# Minibinder mutations against human Mucin-6

The target was human Mucin-6 (MUC6).

Target sequence: GHCSLEGGSFVTTFDARPYRFHGTCTYILLQSPQLPEDGALMAVYDKSGVSHSETSLVAVVYLSRQDKIVISQDEVVTNNGEAKWLPYKTRNITVFRQTSTHLQMATSFGLELVVQLRPIFQAYVTVGPQFRGQTRGLCGNFNGDTTDDFTTSMGIAEGTASLFVDSWRAGNCPAALERETDPCS

Starting binder sequence: DTLREEAERLYDEARKLMEEAIRAFEAGNFEEAFRLAMEAGRLITEAIRLAAEAIKEGDTDPWVILLLRYAEWLAEIVEEFIERVAEEL

Structure prediction before any mutation:
């Protein structure tokens, strides 16, 4: 399954449903029982410098009981708040520079993240077949049916992206982006 | 102990009880599976309440939101499992 976060807040789900939203918060991209230690992948969006209404991806976060790995548009990788030199390896996760413009987070549990740093900060999420039907978040439910990919955190299938996206906010966004959560509440 | 930490502990306990309930169901011990799932449901309900209270009291750690979402998902699974086990009783 492939989920992509491109350009001006464009998302394509694991079931290939495209949508766009405008938001300045942290959102849950992917939760699944297949991720160890209650892991989740999150995306941080902020206002674009080009337009007041435009937003763009500024960081991707993998958070579990053991790790909080942040890959940000300033090209710094941290784990639990400490900057890490690449390649960086834990028991189950390796983060390395794939090319001069791309970083990759590879895992032993079927999640792969590729982050394009330049010219535009973008992210590409790949999950193995064991995730089929077992995901929630902005990347959808991976069940082969695009009509219910906009399923909210309450389990309600919505017809519009905005209600779906708002339900997957991480509530009080990370402290560095706290002012961005006010427009969404 | 914070509200977030207590919610986490109850969520962990509920998950372990559900693992045991599933094993009991697979072994044909439907009364035991039902009992374990009902207990898991009680713990997860309290875990959800504590996580929501932590958010209300200003816990800004993204972990509390993730925990709440996982707890809500587990609660759905528990409810479906209880209904399934009840059909066997």
């Amino acid at each position: 399954g492939h989920c992509s976060l491109e350009g001006g807040s464009f998302v394509t789900t694991f079931d290939a449903r495209p949508y766009r939203f405008h938001g300045t918060c942290t959102y849950i991209l992917l939760q699944s029982p297949q991720l160890p230690e209650d892991g989740a992948l999150m995306a941080v969006y902020d206002k674009s410098g080009v337009s007041h209404s435009e937003t763009s991806l500024v960081a991707v976060v993998y958070l579990s009981r053991q790790d909080k790995i942040v890959i940000s548009q300033d090209e710094v990788v941290t784990n639990n708040g400490e900057a890490k030199w690449l390649p960086y390896k834990t028991r189950n996760i390796t983060v390395f520079r794939q090319t001069s413009t791309h970083l990759q987070m590879a895992t032993s549990f079927g999640l792969e993240l590729v982050v394009q740093l330049r010219p535009i900060f973008q992210a590409y999420v790949t999950v193995g077949p064991q995730f089929r039907g077992q995901t929630r978040g902005l990347c959808g439910n991976f069940n082969g049916d695009t009509t219910d990919d906009f399923t909210t955190s309450m389990g309600i299938a919505e017809g519009t992206a905005s209600l779906f996206v708002d339900s997957w906010r991480a509530g009080n966004c990370p402290a560095a982006l706290e002012r961005e959560t006010d427009p969404c509440s | 102990d914070t509200l977030r930490e207590e919610a986490e502990r109850l969520y962990d306990e509920a998950r372990k009880l559900m693992e045991e309930a599933i094993r009991a169901f697979e072994a044909g011990n439907f009364e035991e599976a039902f009992r374990l799932a009902m207990e898991a449901g009680r713990l997860i309900t309290e875990a959800i309440r504590l996580a929501a209270e932590a958010i209300k009291e200003g816990d800004t750690d993204p972990w509390v939101i993730l925990l709440l979402r996982y707890a809500e998902w587990l609660a759905e699974i528990v409810e479906e499992f209880i209904e399934r086990v009840a059909e066997e009783l």

Every structure described here was predicted, and every statement about binding was inferred from those structures rather than measured.

## V64→A

The binder mutation V64→A was expected to reduce affinity. Neither valine nor alanine at this helix 3 position made a lasting contact with the target, but nearby interactions disappeared: binder P62 no longer rested against target M42, and binder L66 lost its backbone hydrogen bond to target Q31. The larger valine may have helped hold these neighbours in place. The starting design remained the parent sequence.

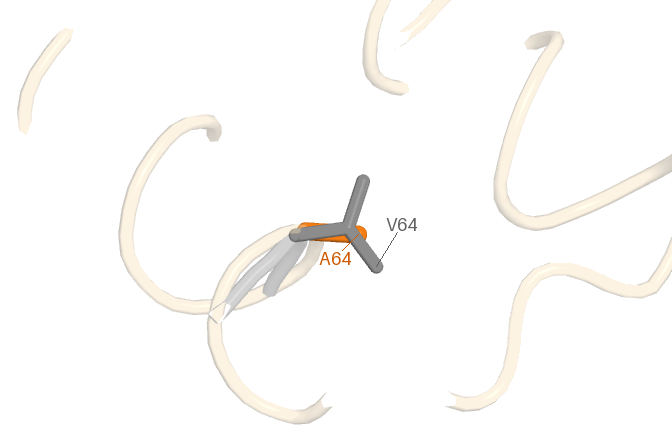
Close-up of V64→A, with the old side chain in gray and the new one in orange; target residues, blue in other close-ups, are too distant to be drawn. These views use one predicted model apiece and draw its polar contacts as dashes; a bond that most other predictions lack is treated as absent in the text.

## T45→K

Predicted affinity was about the same after T45→K. Position 45, in binder helix 2, had no consistent contact with the target as threonine or lysine, so the added positive charge presumably had no partner there. The mutation was not kept.

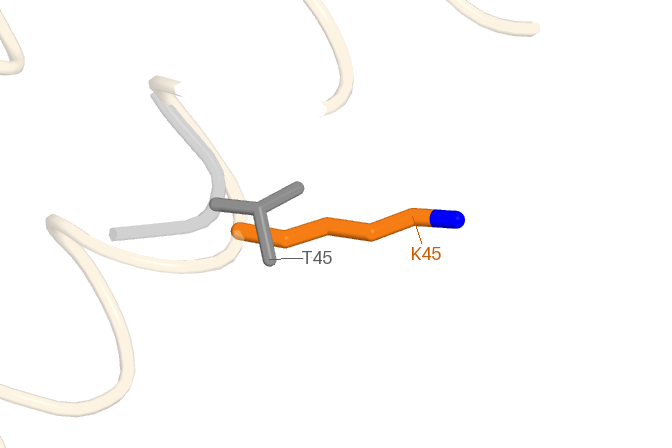
Close-up of T45→K, with no target residue near enough to be drawn.

## T60→D

T60→D was expected to enhance affinity. In the binder loop leading into helix 3, threonine had lain against target N172, whereas aspartate only grazed it, so the contacts did not explain the gain. Aspartate often stabilizes the start of a helix, which offered one possible reason. This mutant became the parent sequence.

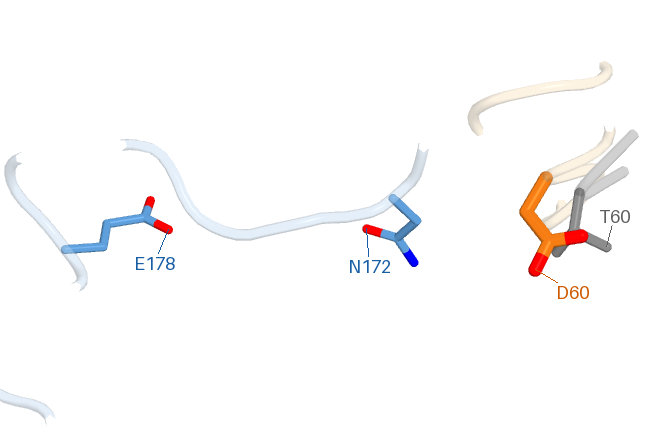
Close-up of T60→D with target N172 and E178.

## D60→T/V64→T/E72→L

Together, D60→T/V64→T/E72→L were expected to reduce affinity sharply. The mutant could not be placed on the target with confidence. In the parent sequence, D60 had lightly touched target N172, V64 had no regular partner, and E72 in helix 3 had brushed target S153 and M154. A hydrophobic leucine may have been a poor replacement for glutamate at that margin, but the mutant also undid the favorable aspartate at 60, and no single mutation could be blamed. None was carried forward.

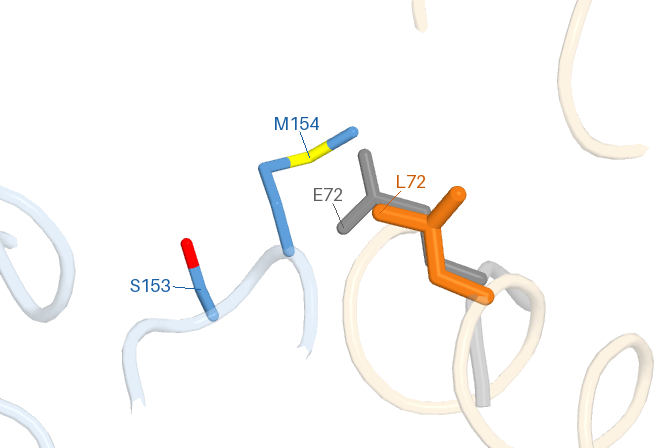
Close-up of E72→L with target S153 and M154.

## D12→S/D60→T/V64→T

The D12→S/D60→T/V64→T mutant was expected to leave affinity roughly unchanged. Binder D12, in helix 1, had formed a salt bridge with target R65 while sitting near the like charge of target D38. Serine hydrogen-bonded to that arginine instead, giving up both a charge attraction and a likely repulsion. Binder T60 again lay against target N172, and binder T64 had no stable contact. Gains and losses may have cancelled, and the parent sequence was retained.

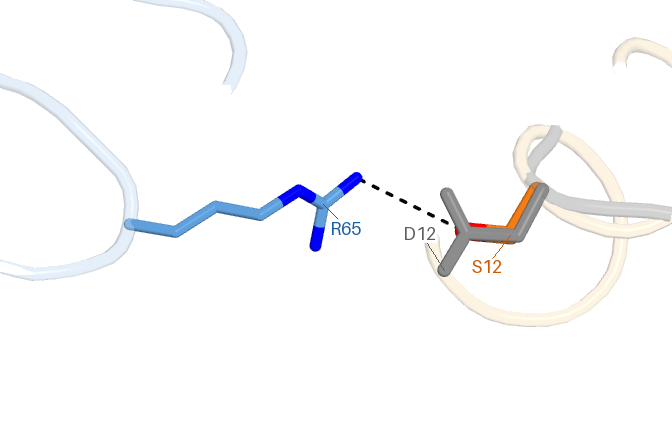
Close-up of D12→S with target R65.

## E8→Q/D60→T/V64→T

Little change in affinity was predicted for E8→Q/D60→T/V64→T. Binder E8, in helix 1, had no persistent contact in the model of this parent sequence, although it had paired with target R65 in the starting design. Glutamine only just reached that arginine. Binder T60 skimmed target G171 and N172, binder T64 stayed out of steady contact, and binder W63 lost its packing against target D38. These shifts brought no net advantage, and the mutations were dropped.

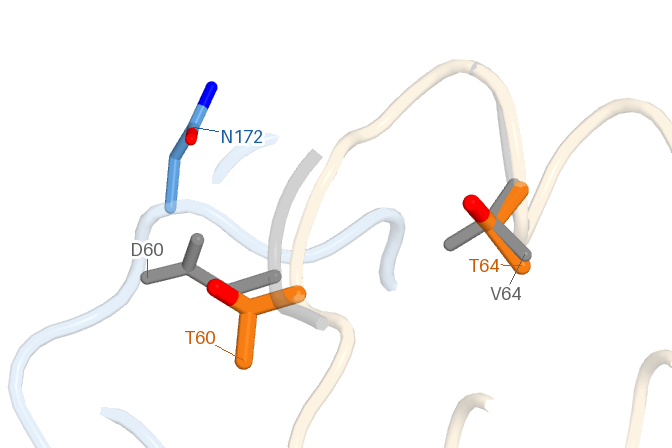
Close-up of D60→T/V64→T with target N172.

## W73→L

W73→L was expected to reduce affinity greatly. This helix 3 tryptophan had spanned two target loops, lying against Q31, S32 and P33 in one and Q134, T135 and R136 in the other. With leucine, no reliable binding arrangement emerged. The smaller, branched side chain probably could not replace the broad, flat indole ring across this surface. The parent sequence kept W73.

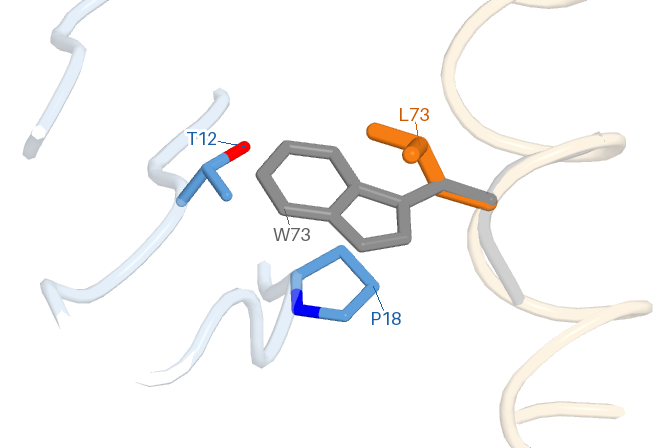
Close-up of W73→L, with the old binder laid onto the new pose and target T12 and P18 drawn.

## D60→T/V64→T/E76→D

D60→T/V64→T/E76→D was expected to reduce affinity, though with some doubt. Binder E76, in helix 3, had formed a salt bridge with target R136, and the shorter aspartate preserved it. Binder T60 settled against target N172, while binder T64 had no lasting partner. The shorter reach may have made the salt bridge less favorable, but its effect could not be separated from the other mutations. The parent sequence stayed as it was.

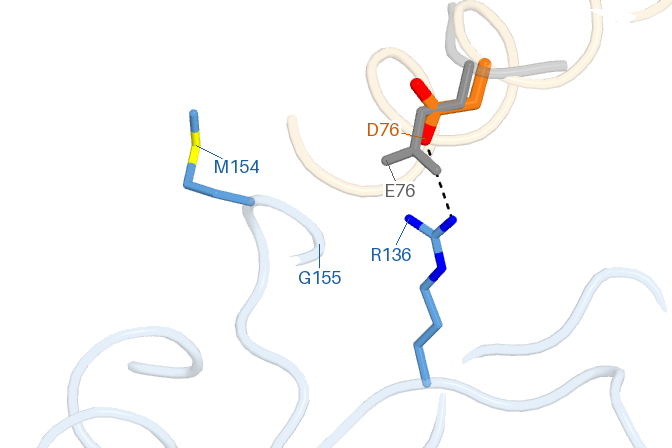
Close-up of E76→D with target R136, M154 and G155.

## V64→T

On its own, V64→T was expected to enhance affinity. Neither residue engaged the target consistently, so the benefit was probably indirect. Threonine retained the branched shape of valine, which alanine had lacked, and added a hydroxyl that may have suited the surroundings. In the earlier combinations, losing binder D60 could have masked this gain. The mutant, carrying both D60 and T64, became the parent sequence.

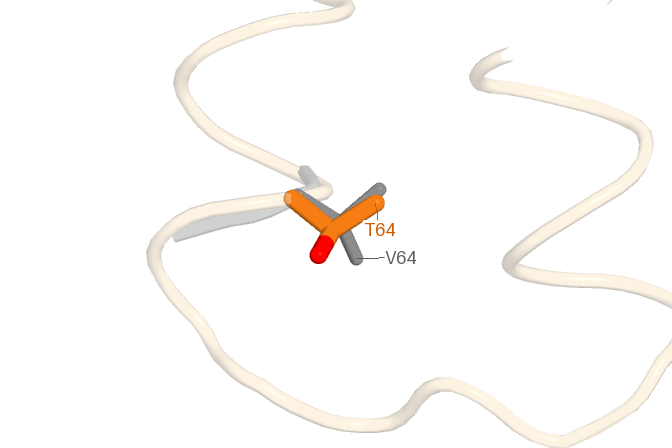
Close-up of V64→T, with no target residue near enough to be drawn.

## E57→K/D59→S/D60→E

Affinity was expected to stay about level with E57→K/D59→S/D60→E. Binder positions 57, in helix 2, and 59, in the following loop, made no sustained target contact before or after mutation. D60 had none in this parent sequence either, whereas the longer glutamate lay against target N172 and hydrogen-bonded to it. Meanwhile, binder E8 lost its salt bridge with target R65, which may have offset the new bond. The mutations were not adopted.

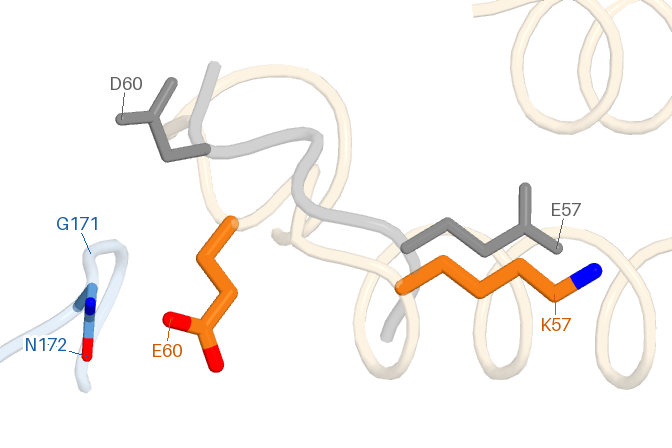
Close-up of E57→K/D60→E with target G171 and N172.

## R4→W/D60→T

A reduction in affinity was expected from R4→W/D60→T. Position 4, in binder helix 1, held no steady contact with the target as arginine or tryptophan. Binder T60 regained its packing against target N172, and binder W63 picked up target S64, so the contacts did not account for the decline. Giving up the aspartate at 60 was a plausible cause, although the new tryptophan could also have contributed. The parent sequence was unchanged.

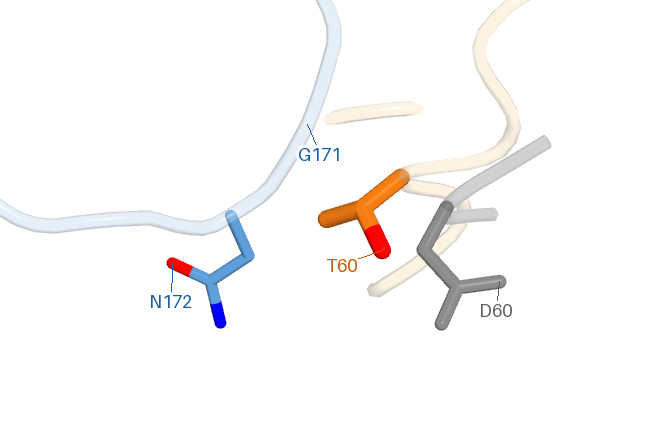
Close-up of D60→T with target G171 and N172.

## D12→Q/D60→T

The pair D12→Q/D60→T was expected to reduce affinity. Glutamine at binder position 12 hydrogen-bonded to target D38, removing the like-charge pairing but sacrificing the salt bridge with target R65. Binder R15 was no longer close to that positively charged arginine, binder W63 gained contact with target S64, and binder T60 grazed target N172. The lost salt bridge, the lost aspartate at 60, or both may have outweighed the relief from repulsion. Neither mutation was kept.

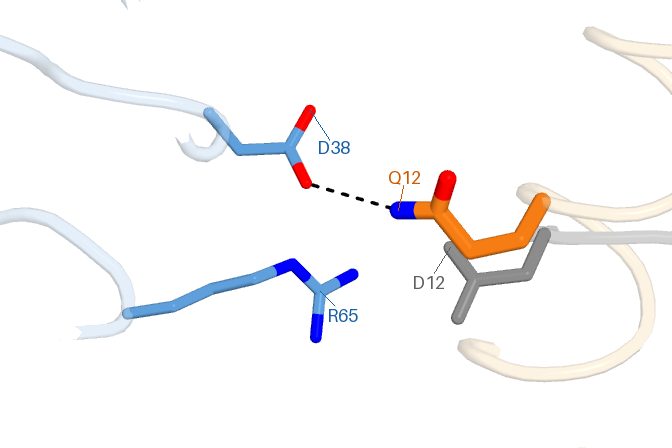
Close-up of D12→Q with target D38 and R65.

## D60→T/L66→I

For D60→T/L66→I, the expected reduction in affinity was large. Binder L66, in helix 3, had nestled into a hydrophobic patch formed by target A40, M42 and L63. Isoleucine kept target A40 and M42, exchanged L63 for I28, and made a backbone hydrogen bond to target Q31. Binder position 60 had no stable contact in either form. Because isoleucine branches closer to the backbone, it may have fitted the helix or the patch less well, but it was never tested alone. The parent sequence was retained.

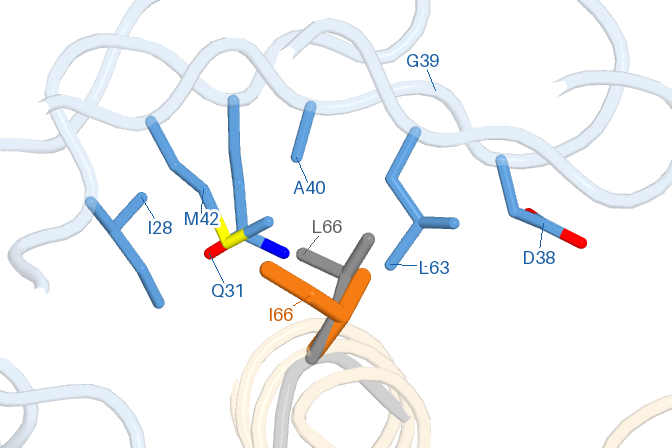
Close-up of L66→I with target residues including I28, Q31, A40, M42 and L63.

## E8→D/D60→T

E8→D/D60→T was expected to reduce affinity substantially. Binder E8 had both lain along target R65 and formed a salt bridge with it; the shorter aspartate kept only the salt bridge. Binder T60 rested against target N172, binder W63 gained target S64, and binder R15 was no longer near target R65. Lost packing at position 8 may have added to the cost of reverting position 60, though these modest changes did not fully explain so large a drop. The mutant was set aside.

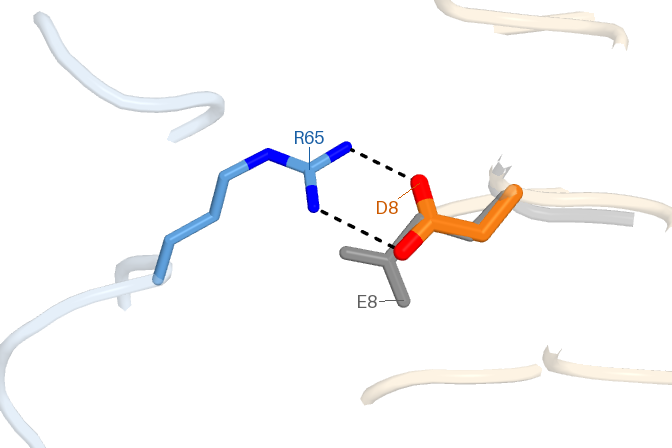
Close-up of E8→D with target R65.

## I65→F

Enhanced affinity was expected from I65→F. Both side chains at this helix 3 position lay against target A170 and G171, small loop residues whose accessible backbone may have suited a flat aromatic ring. Binder D60 now rested against target N172, and binder R69 gained a hydrogen bond to the backbone of target S167, while binder L66 lost contact with target L63. These changes suggested a slight reseating of the helix. The mutation was kept.

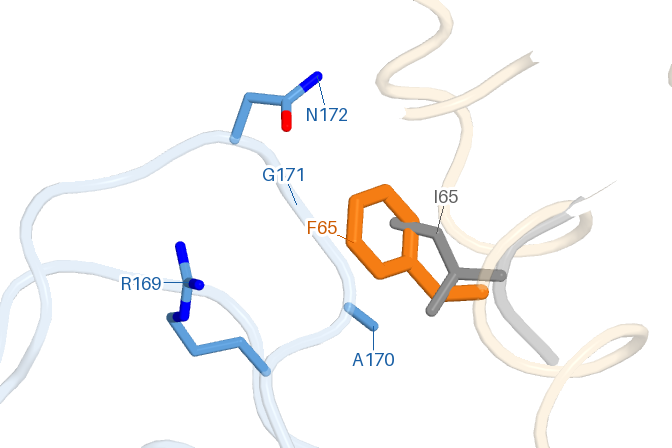
Close-up of I65→F with target R169, A170, G171 and N172.

## Final design: T60→D/V64→T/I65→F

The best design combined T60→D/V64→T/I65→F. These mutations were expected to enhance affinity greatly over the starting design, and the interface was predicted with confidence.

Final binder sequence: DTLREEAERLYDEARKLMEEAIRAFEAGNFEEAFRLAMEAGRLITEAIRLAAEAIKEGDDDPWTFLLLRYAEWLAEIVEEFIERVAEEL

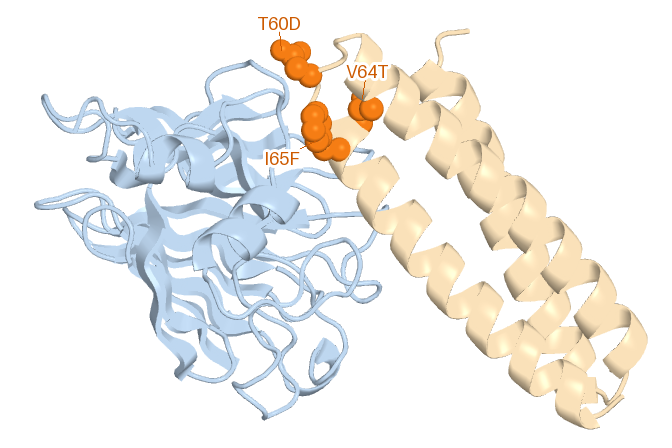
The whole final complex, with the target in pale blue, the binder in pale orange and the side chains that differ from the start as orange spheres.

## What the predictions favored

Binder helix 3 carried most of the modelled interface. The predictions favored a broad aromatic side chain at 73, bridging the target loops around P33 and T135, and phenylalanine at 65 over target A170 and G171. Binder P62, W63 and L66 covered the hydrophobic patch of target A40, M42 and L63. Binder R69 and Y70 hydrogen-bonded to the target backbone, though neither was varied.

Charged residues supported this core. Binder E8 and D12 paired with target R65, binder R15 with target D38, and binder E76 with target R136. The predictions also preferred aspartate over threonine at binder position 60, and threonine over valine or alanine at 64, despite little or no direct contact.

The clearest binder mutations to avoid were W73→L and V64→A, along with reverting D60. L66→I, E8→D, E72→L, D12→Q, R4→W and, less certainly, E76→D also accompanied lower predicted affinity, but only in mutants that lost D60 as well. With that caveat, the predictions favored keeping leucine at 66, aspartate at 12 and the full reach of glutamate at 8 and 76.